User: The target is a DUF317 domain-containing protein from Streptomyces.

Target sequence: MTNDKPVNPRLNEDLRFEKKAGGPPRYNSSTDGPVQYLTVADAAGEVIGYAWANDADDAAGWLIRKAGGPAAFNEGFLWATWLHKAKARDIAPSAALAEMIRDSTAGGDSRVVPGSLTEAPNVEVVRSLASAS

Starting nanobody, numbered sequentially along the chain: QVQLVETGGGLVQPGGSLRLSCTASGYTIDEYAMNWVRQAPGKGLEWLSGILGDTGETYYVDSVKGRFTISRDNAKNTLYLQMNSLQPDDTAVYFCARMADKDGLTGEIDYWGQGTQVTVSS

A model of the two together, with the target as the first chain:
Amino acid sequence: MTNDKPVNPRLNEDLRFEKKAGGPPRYNSSTDGPVQYLTVADAAGEVIGYAWANDADDAAGWLIRKAGGPAAFNEGFLWATWLHKAKARDIAPSAALAEMIRDSTAGGDSRVVPGSLTEAPNVEVVRSLASAS
Amino acid sequence: QVQLVETGGGLVQPGGSLRLSCTASGYTIDEYAMNWVRQAPGKGLEWLSGILGDTGETYYVDSVKGRFTISRDNAKNTLYLQMNSLQPDDTAVYFCARMADKDGLTGEIDYWGQGTQVTVSS
Repeated sequence: MTNDKPVNPRLNEDLRFEKKAGGPPRYNSSTDGPVQYLTVADAAGEVIGYAWANDADDAAGWLIRKAGGPAAFNEGFLWATWLHKAKARDIAPSAALAEMIRDSTAGGDSRVVPGSLTEAPNVEVVRSLASAS
Repeated sequence: QVQLVETGGGLVQPGGSLRLSCTASGYTIDEYAMNWVRQAPGKGLEWLSGILGDTGETYYVDSVKGRFTISRDNAKNTLYLQMNSLQPDDTAVYFCARMADKDGLTGEIDYWGQGTQVTVSS
């Protein structure tokens, strides 16, 4: 976004989603229920991570594919920040994933893998994918 | 109540070094992945480095690899960033930030400090 904000008088506010007591707004980080999830990959097709959601618990999260190394961490920061921004707009977890699919990018080089939205019986299935080499 | 407090910023000449500290309270610092993030004037947030809570494995963005070292002292509940070979482009507010989960896979930040200013200028 070309933002002429500026030699921005609000730099510190822009950095600080939450001032003192909590971090930036976020969905609940766990659920006992089933999740939907999608896959994100870089331009070479290497998976860098996964986004998951459960609406019943207002839960969503980003999981970096650990084997993707520093590039996956850099790109993953952008996708995790996407979820913070979505929660700041108070949209449902599944709607946040739908917007990821629509926009396909978080502003970096990675993209939602087309057609990757699917379900798992719990978030631990997705964590196992993220932890695998 | 989780709280993160950064110290150690200041004015330094090009080529100089600084060590930033981030003291955590309300949790034990090795329970969660911890990170350093900076924001230069007029720019967005840039993730720099992280250390995983469970393994202590470290990660760096390429632009600081070899110049910056993340570490922690669990007895003092403190995260560090040793910054060497500083250049004017390193001028920024530096934040420590906690990831939302213990194994560091999320990339989500649940707590930020207030930040400490680093200015590299001759």

Expert: All structures and binding outcomes here are computed predictions, not measurements.

User: Is the G107A candidate predicted to bind more strongly than the starting design?

Expert: Yes, more strongly, and it becomes the baseline. The starting design has no reliable pose, whereas A107, in the binder's CDR3 loop, rests against target W62, I64 and G76. Its methyl group may fill a small space while restraining the loop.

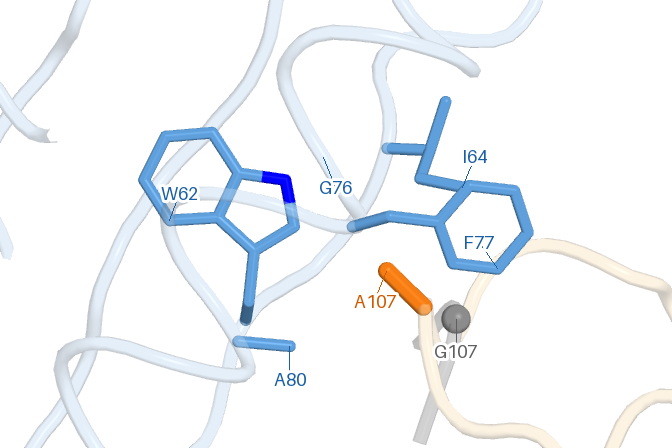
G107A beside target W62, I64 and G76, with the old residue gray, the new one orange and target residues blue. Only one of the repeated predictions is pictured each time, with dashes for its possible hydrogen bonds; the text goes by what most predictions agree on, which may be fewer bonds.

User: Does L105F loosen the binder's predicted hold?

Expert: Yes, the hold is reduced, so leucine stays. In CDR3, L105 makes a backbone hydrogen bond with target I64 and lies against K66 and S131. With phenylalanine there is no dependable pose, perhaps because the rigid ring fits less easily.

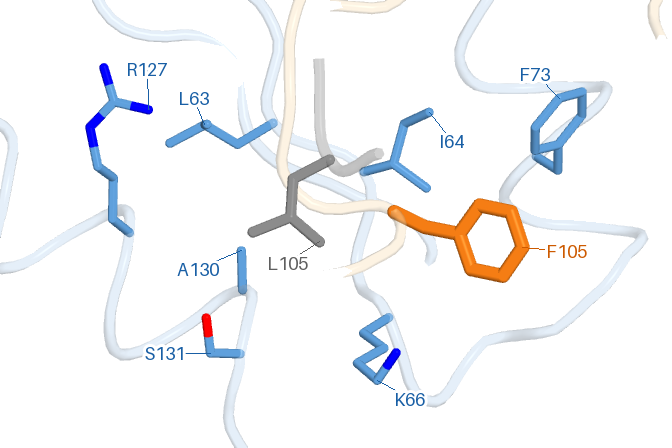
L105F near target I64, K66 and S131.

User: If the binder carries T106S, does its modelled binding get stronger?

Expert: No, it stays about the same, and the baseline keeps threonine. Either CDR3 residue only grazes target W62, L63 and R127. The pose shifts and binder A107 gains a backbone hydrogen bond with target W62, without a net benefit.

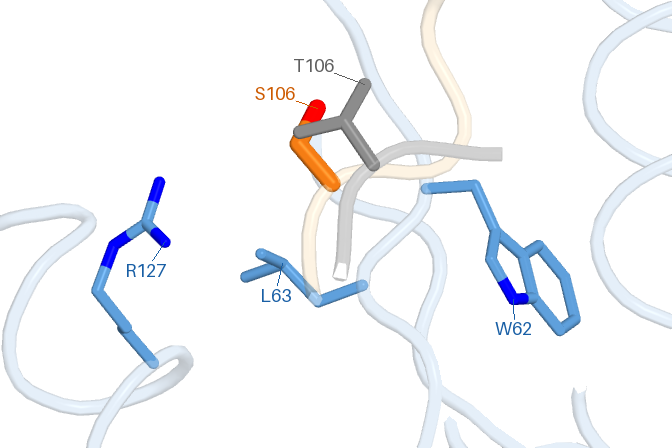
T106S with target W62, L63 and R127.

User: Could Y59L boost affinity?

Expert: Yes, predicted binding improves, and Y59L joins the baseline. Both residues at this CDR2 position contact target F73, while binder A107 gains the backbone bond with target W62. The smaller leucine may preserve the hydrophobic contact while letting CDR3 settle against that strand.

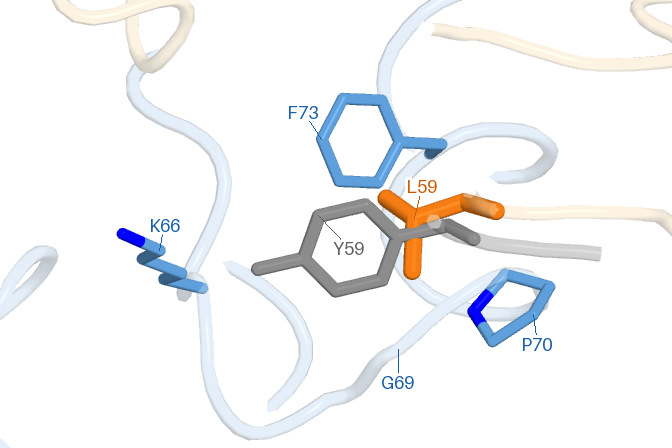
Y59L beside target P70 and F73.

User: Is complex formation favoured or disfavoured by D103M?

Expert: Strongly disfavoured in the prediction, so the mutation is dropped. D103 in CDR3 forms a salt bridge with target R127. Uncharged methionine cannot replace that pairing, which may be why the candidate has no convincing pose.

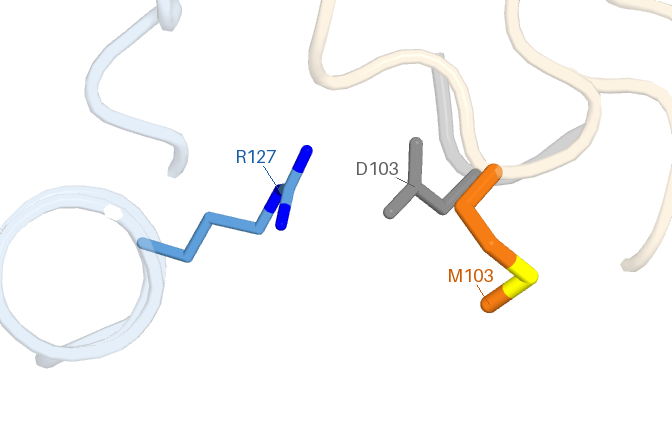
D103M and target R127.

User: If we introduce T106S now that L59 is present, should we expect improvement?

Expert: No, expect a decline, so the baseline stands. Here binder T106 hydrogen-bonds to target R127, whereas serine, in a shifted pose, only brushes W62, L63 and R127. Serine still has a hydroxyl, so the lost bond probably reflects positioning.

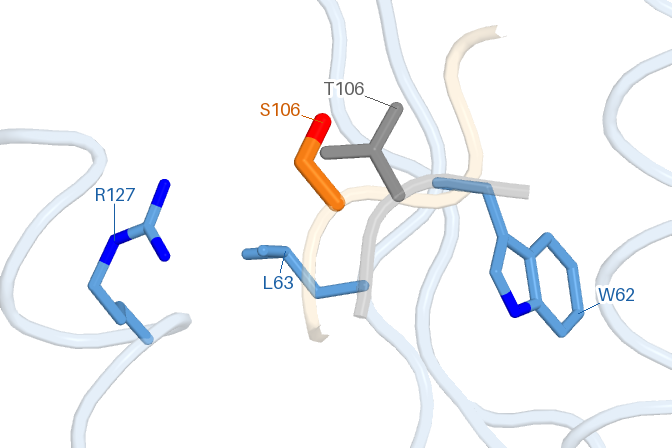
T106S near target W62, L63 and R127.

User: Is L105F a stronger binder on this baseline?

Expert: No, it is predicted to be much weaker and is discarded. F105 keeps the backbone bond with target I64, but the pose moves. Binder D103 loses its bridge to target R127, A107 its bond to target W62, and W47 its contact with target P70. Accommodating the ring seems to cost more than a new contact between binder M99 and target F73 returns.

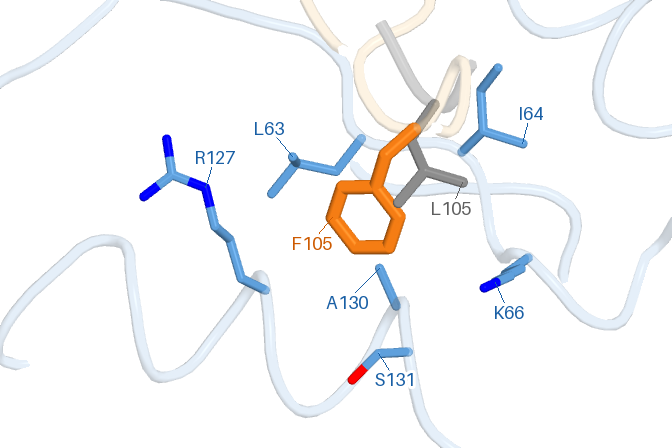
L105F among target I64, K66, A130 and S131.

User: Does D103Q reduce the binder's grip?

Expert: Yes, the modelled grip falls sharply, so aspartate stays. Glutamine makes no lasting contact in place of the bridge to target R127. As the pose shifts, binder D101 loses its own bridge to that arginine, and binder M99 and W112 leave target F77 and L15. Since methionine also fares badly, the negative charge is probably what matters.

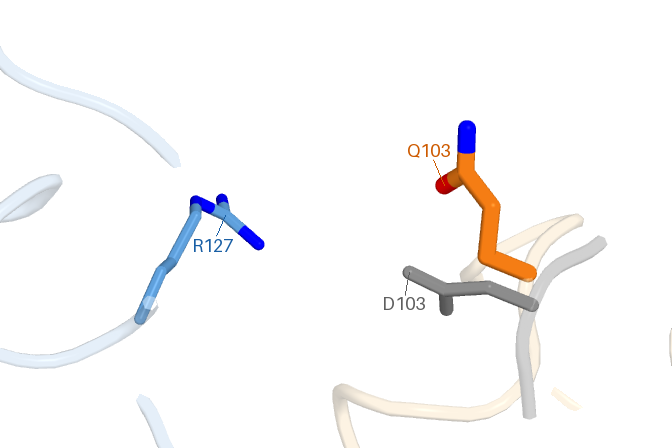
D103Q and target R127.

User: If the binder carries both A100L and T106S, does binding strengthen?

Expert: Yes, it is predicted to strengthen, and both enter the baseline. In CDR3, A100 has no stable contact, while L100 lightly touches target R26 and S29. S106 keeps threonine's hydrogen bond to target R127. The shifted pose brings binder framework residues V37 and L45 onto target F77, and binder L52 onto target F73, although binder M99 and W112 lose contacts. This comparison cannot credit either mutation alone.

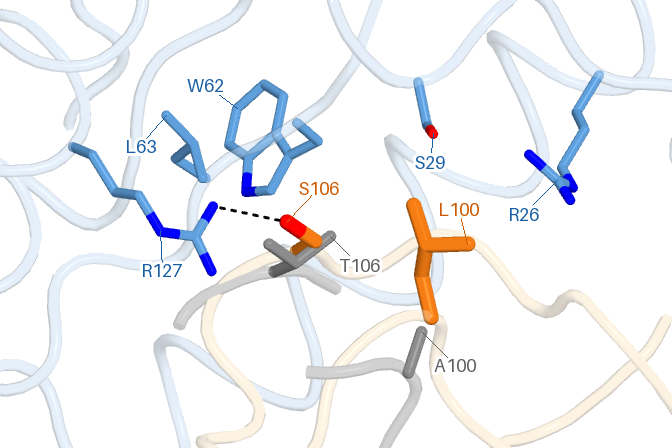
A100L and T106S with target R26, S29 and R127.

User: Could L52W together with A107M raise affinity?

Expert: No, computed binding drops steeply, and neither is kept. In CDR2, W52 retains leucine's contact with target F73 and adds K66. M107 reaches target F73 and F77 but lacks alanine's backbone bond with W62. In the altered pose, binder S106 and E108 lose their hydrogen bonds to target R127 and W62, though E108 gains one to target H84. The extra bulk may displace CDR3, but either mutation could be responsible.

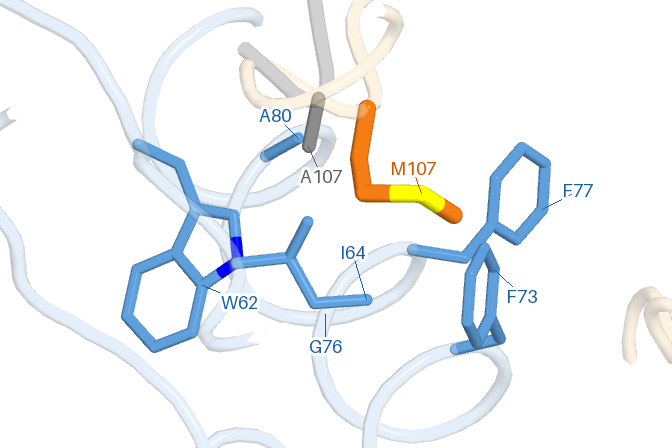
A107M among target W62, I64, F73 and F77.

User: Does L59S favour or disfavour the complex?

Expert: It disfavours the modelled complex, so leucine remains. Binder L59 contacts both P70 and F73 on a target helix, while serine reaches only P70. Binder L105 also loses contact with target K66. A small polar side chain probably covers the hydrophobic patch less well.

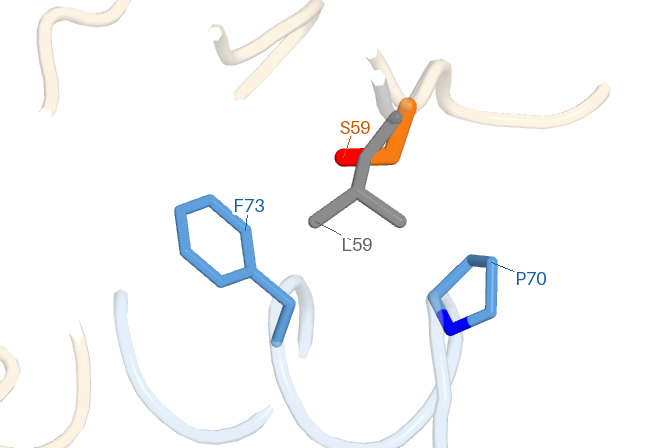
L59S beside target P70 and F73.

User: Should we expect L100N to improve the binder?

Expert: No, expect a decline, and the baseline keeps leucine. Both residues only skim target R26 and S29, so the contacts do not explain the difference.

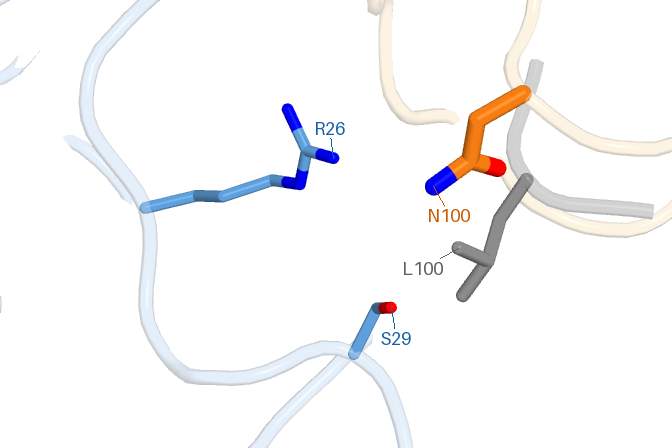
L100N near target R26 and S29.

User: Is the G104L candidate a stronger binder than the baseline?

Expert: No, it is far weaker in the prediction and is set aside. G104 in CDR3 makes slight contact with target I64 and F73, and with leucine no reliable pose emerges. The loop may need glycine's small size or its unusual backbone freedom.

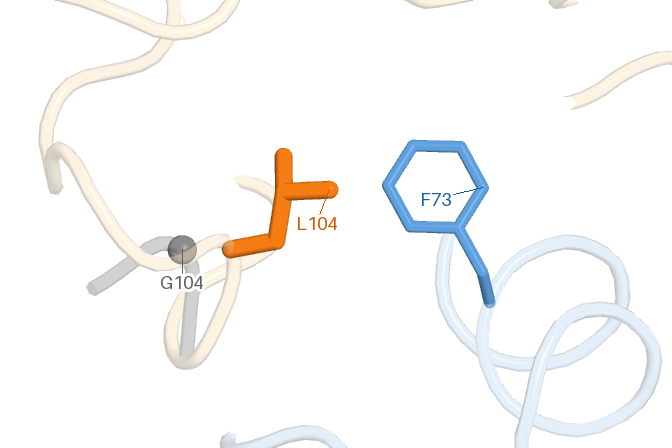
G104L beside target F73.

User: Does M99H weaken the hold on the target?

Expert: No, the predicted hold becomes much firmer, making this the baseline. In CDR3, M99 lies against target F73, whereas histidine merely grazes I64. Elsewhere, E57 in CDR2 gains a salt bridge with target K66. The benefit may be indirect, since histidine's own contacts do not account for it.

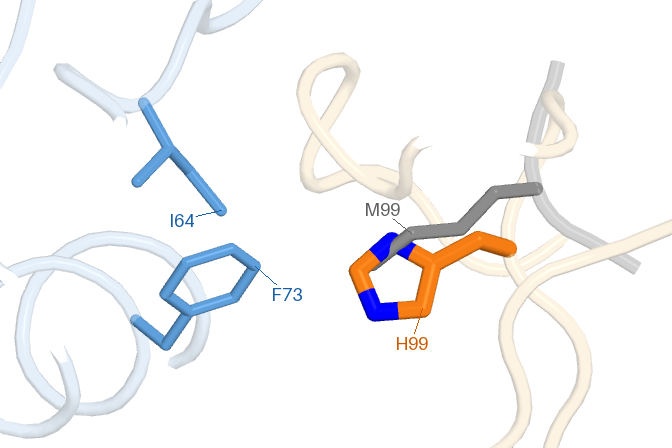
M99H with target I64 and F73.

User: If the binder goes back to alanine with L100A, does binding get stronger?

Expert: No, it is predicted to weaken greatly, so L100 stays. Leucine now rests against target R26, while alanine finds no steady partner. The pose moves, separating binder E57, S106 and E108 from target K66, R127 and G61, respectively. Together with L100N, this suggests that a larger hydrophobic residue here helps position the binder.

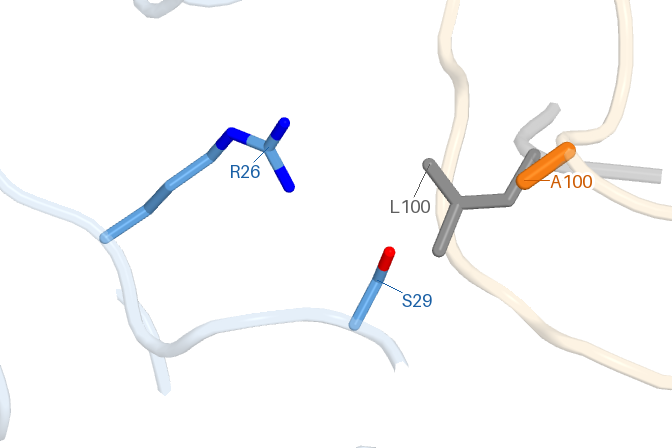
L100A near target R26 and S29.

User: Could A107M on its own boost affinity?

Expert: No, modelled binding falls a long way, and alanine is retained. Methionine contacts target F73, G76 and F77 but gives up W62 and I64, including the backbone bond. Binder E57 also loses its salt bridge. The long side chain probably pushes the loop off the target strand.

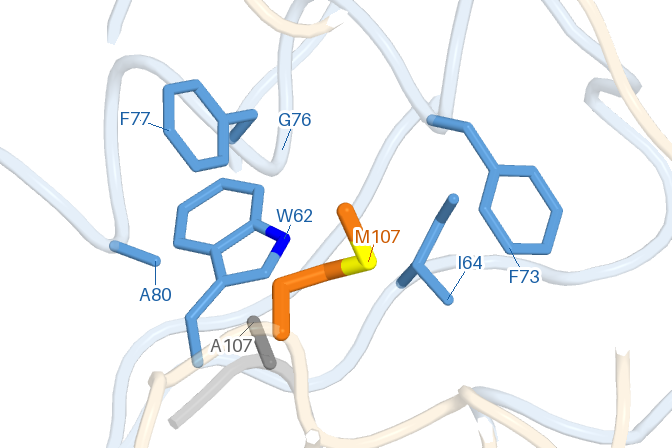
A107M with target W62, I64, F73, G76 and F77.

User: Is complex formation favoured or disfavoured by E108L?

Expert: Heavily disfavoured in the prediction, so glutamate stays. E108 in CDR3 contacts target G61 and H84 and hydrogen-bonds to the backbone of W62. Leucine adds contacts with target A80 and L83, and binder D110 gains a salt bridge with target R26. These apparently cannot compensate for the hydrogen bond that leucine's side chain is unable to make.

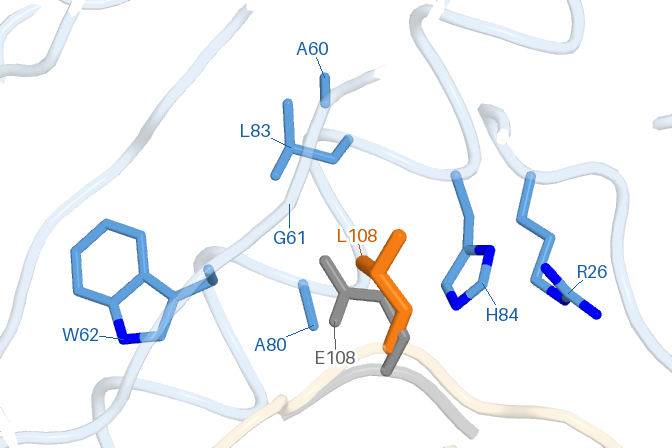
E108L among target G61, W62, A80, L83 and H84.

User: If we introduce D110P, should we expect a better binder?

Expert: No, expect a large decline, so it is not adopted. D110 in CDR3 only brushes target R26, and proline brushes P6 and R26. In the shifted pose, binder W112 gains target P9, but binder L45 loses target L15 and binder E108 loses its packing with target G61 and H84. Proline's constrained backbone may distort the loop.

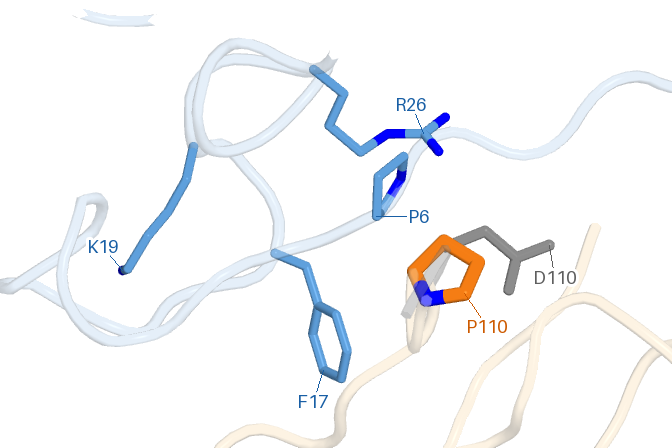
D110P near target P6 and R26.

User: Which design comes out best overall?

Expert: The one carrying Y59L, M99H, A100L, T106S and G107A. It is predicted to bind far better than the start, with a confidently modelled interface.

Final sequence: QVQLVETGGGLVQPGGSLRLSCTASGYTIDEYAMNWVRQAPGKGLEWLSGILGDTGETLYVDSVKGRFTISRDNAKNTLYLQMNSLQPDDTAVYFCARHLDKDGLSAEIDYWGQGTQVTVSS

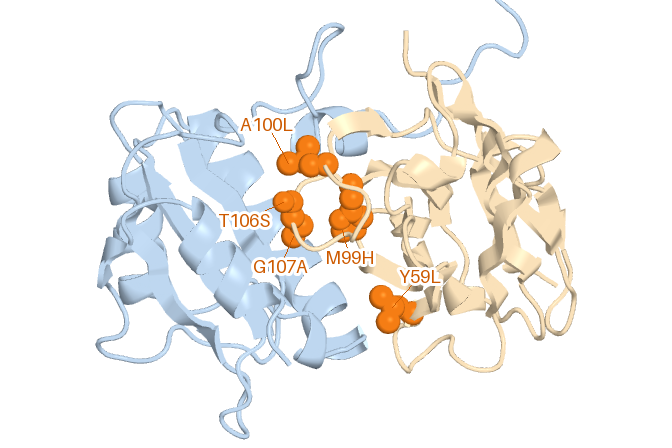
The final complex, with the target pale blue, the binder pale orange and side chains that differ from the start as orange spheres.

User: What does this target want from a binder?

Expert: The predictions favour a CDR3 lying along the target's strand, with binder L105 and A107 making backbone hydrogen bonds to target I64 and W62, and binder E108 also bonding to the W62 backbone. They favour complementary polar groups too: acidic D101 and D103 and the S106 hydroxyl on the binder meet target R127, while binder E57 pairs with target K66.

Hydrophobic binder residues V37, L45, W47, L52 and L59 cover the target's helical patch of P70, F73 and F77, and binder W112 meets target L15 and F17. Leucine is preferred at binder position 100, and histidine at 99 despite little direct contact.

In the binder, the predictions argue against bulk at 104 or 107, phenylalanine at 105, proline at 110, serine at 59, and removing the acid at 103 or 108. Extra hydrophobic contact does not appear to pay when it costs the loop its hydrogen bonds or salt bridges.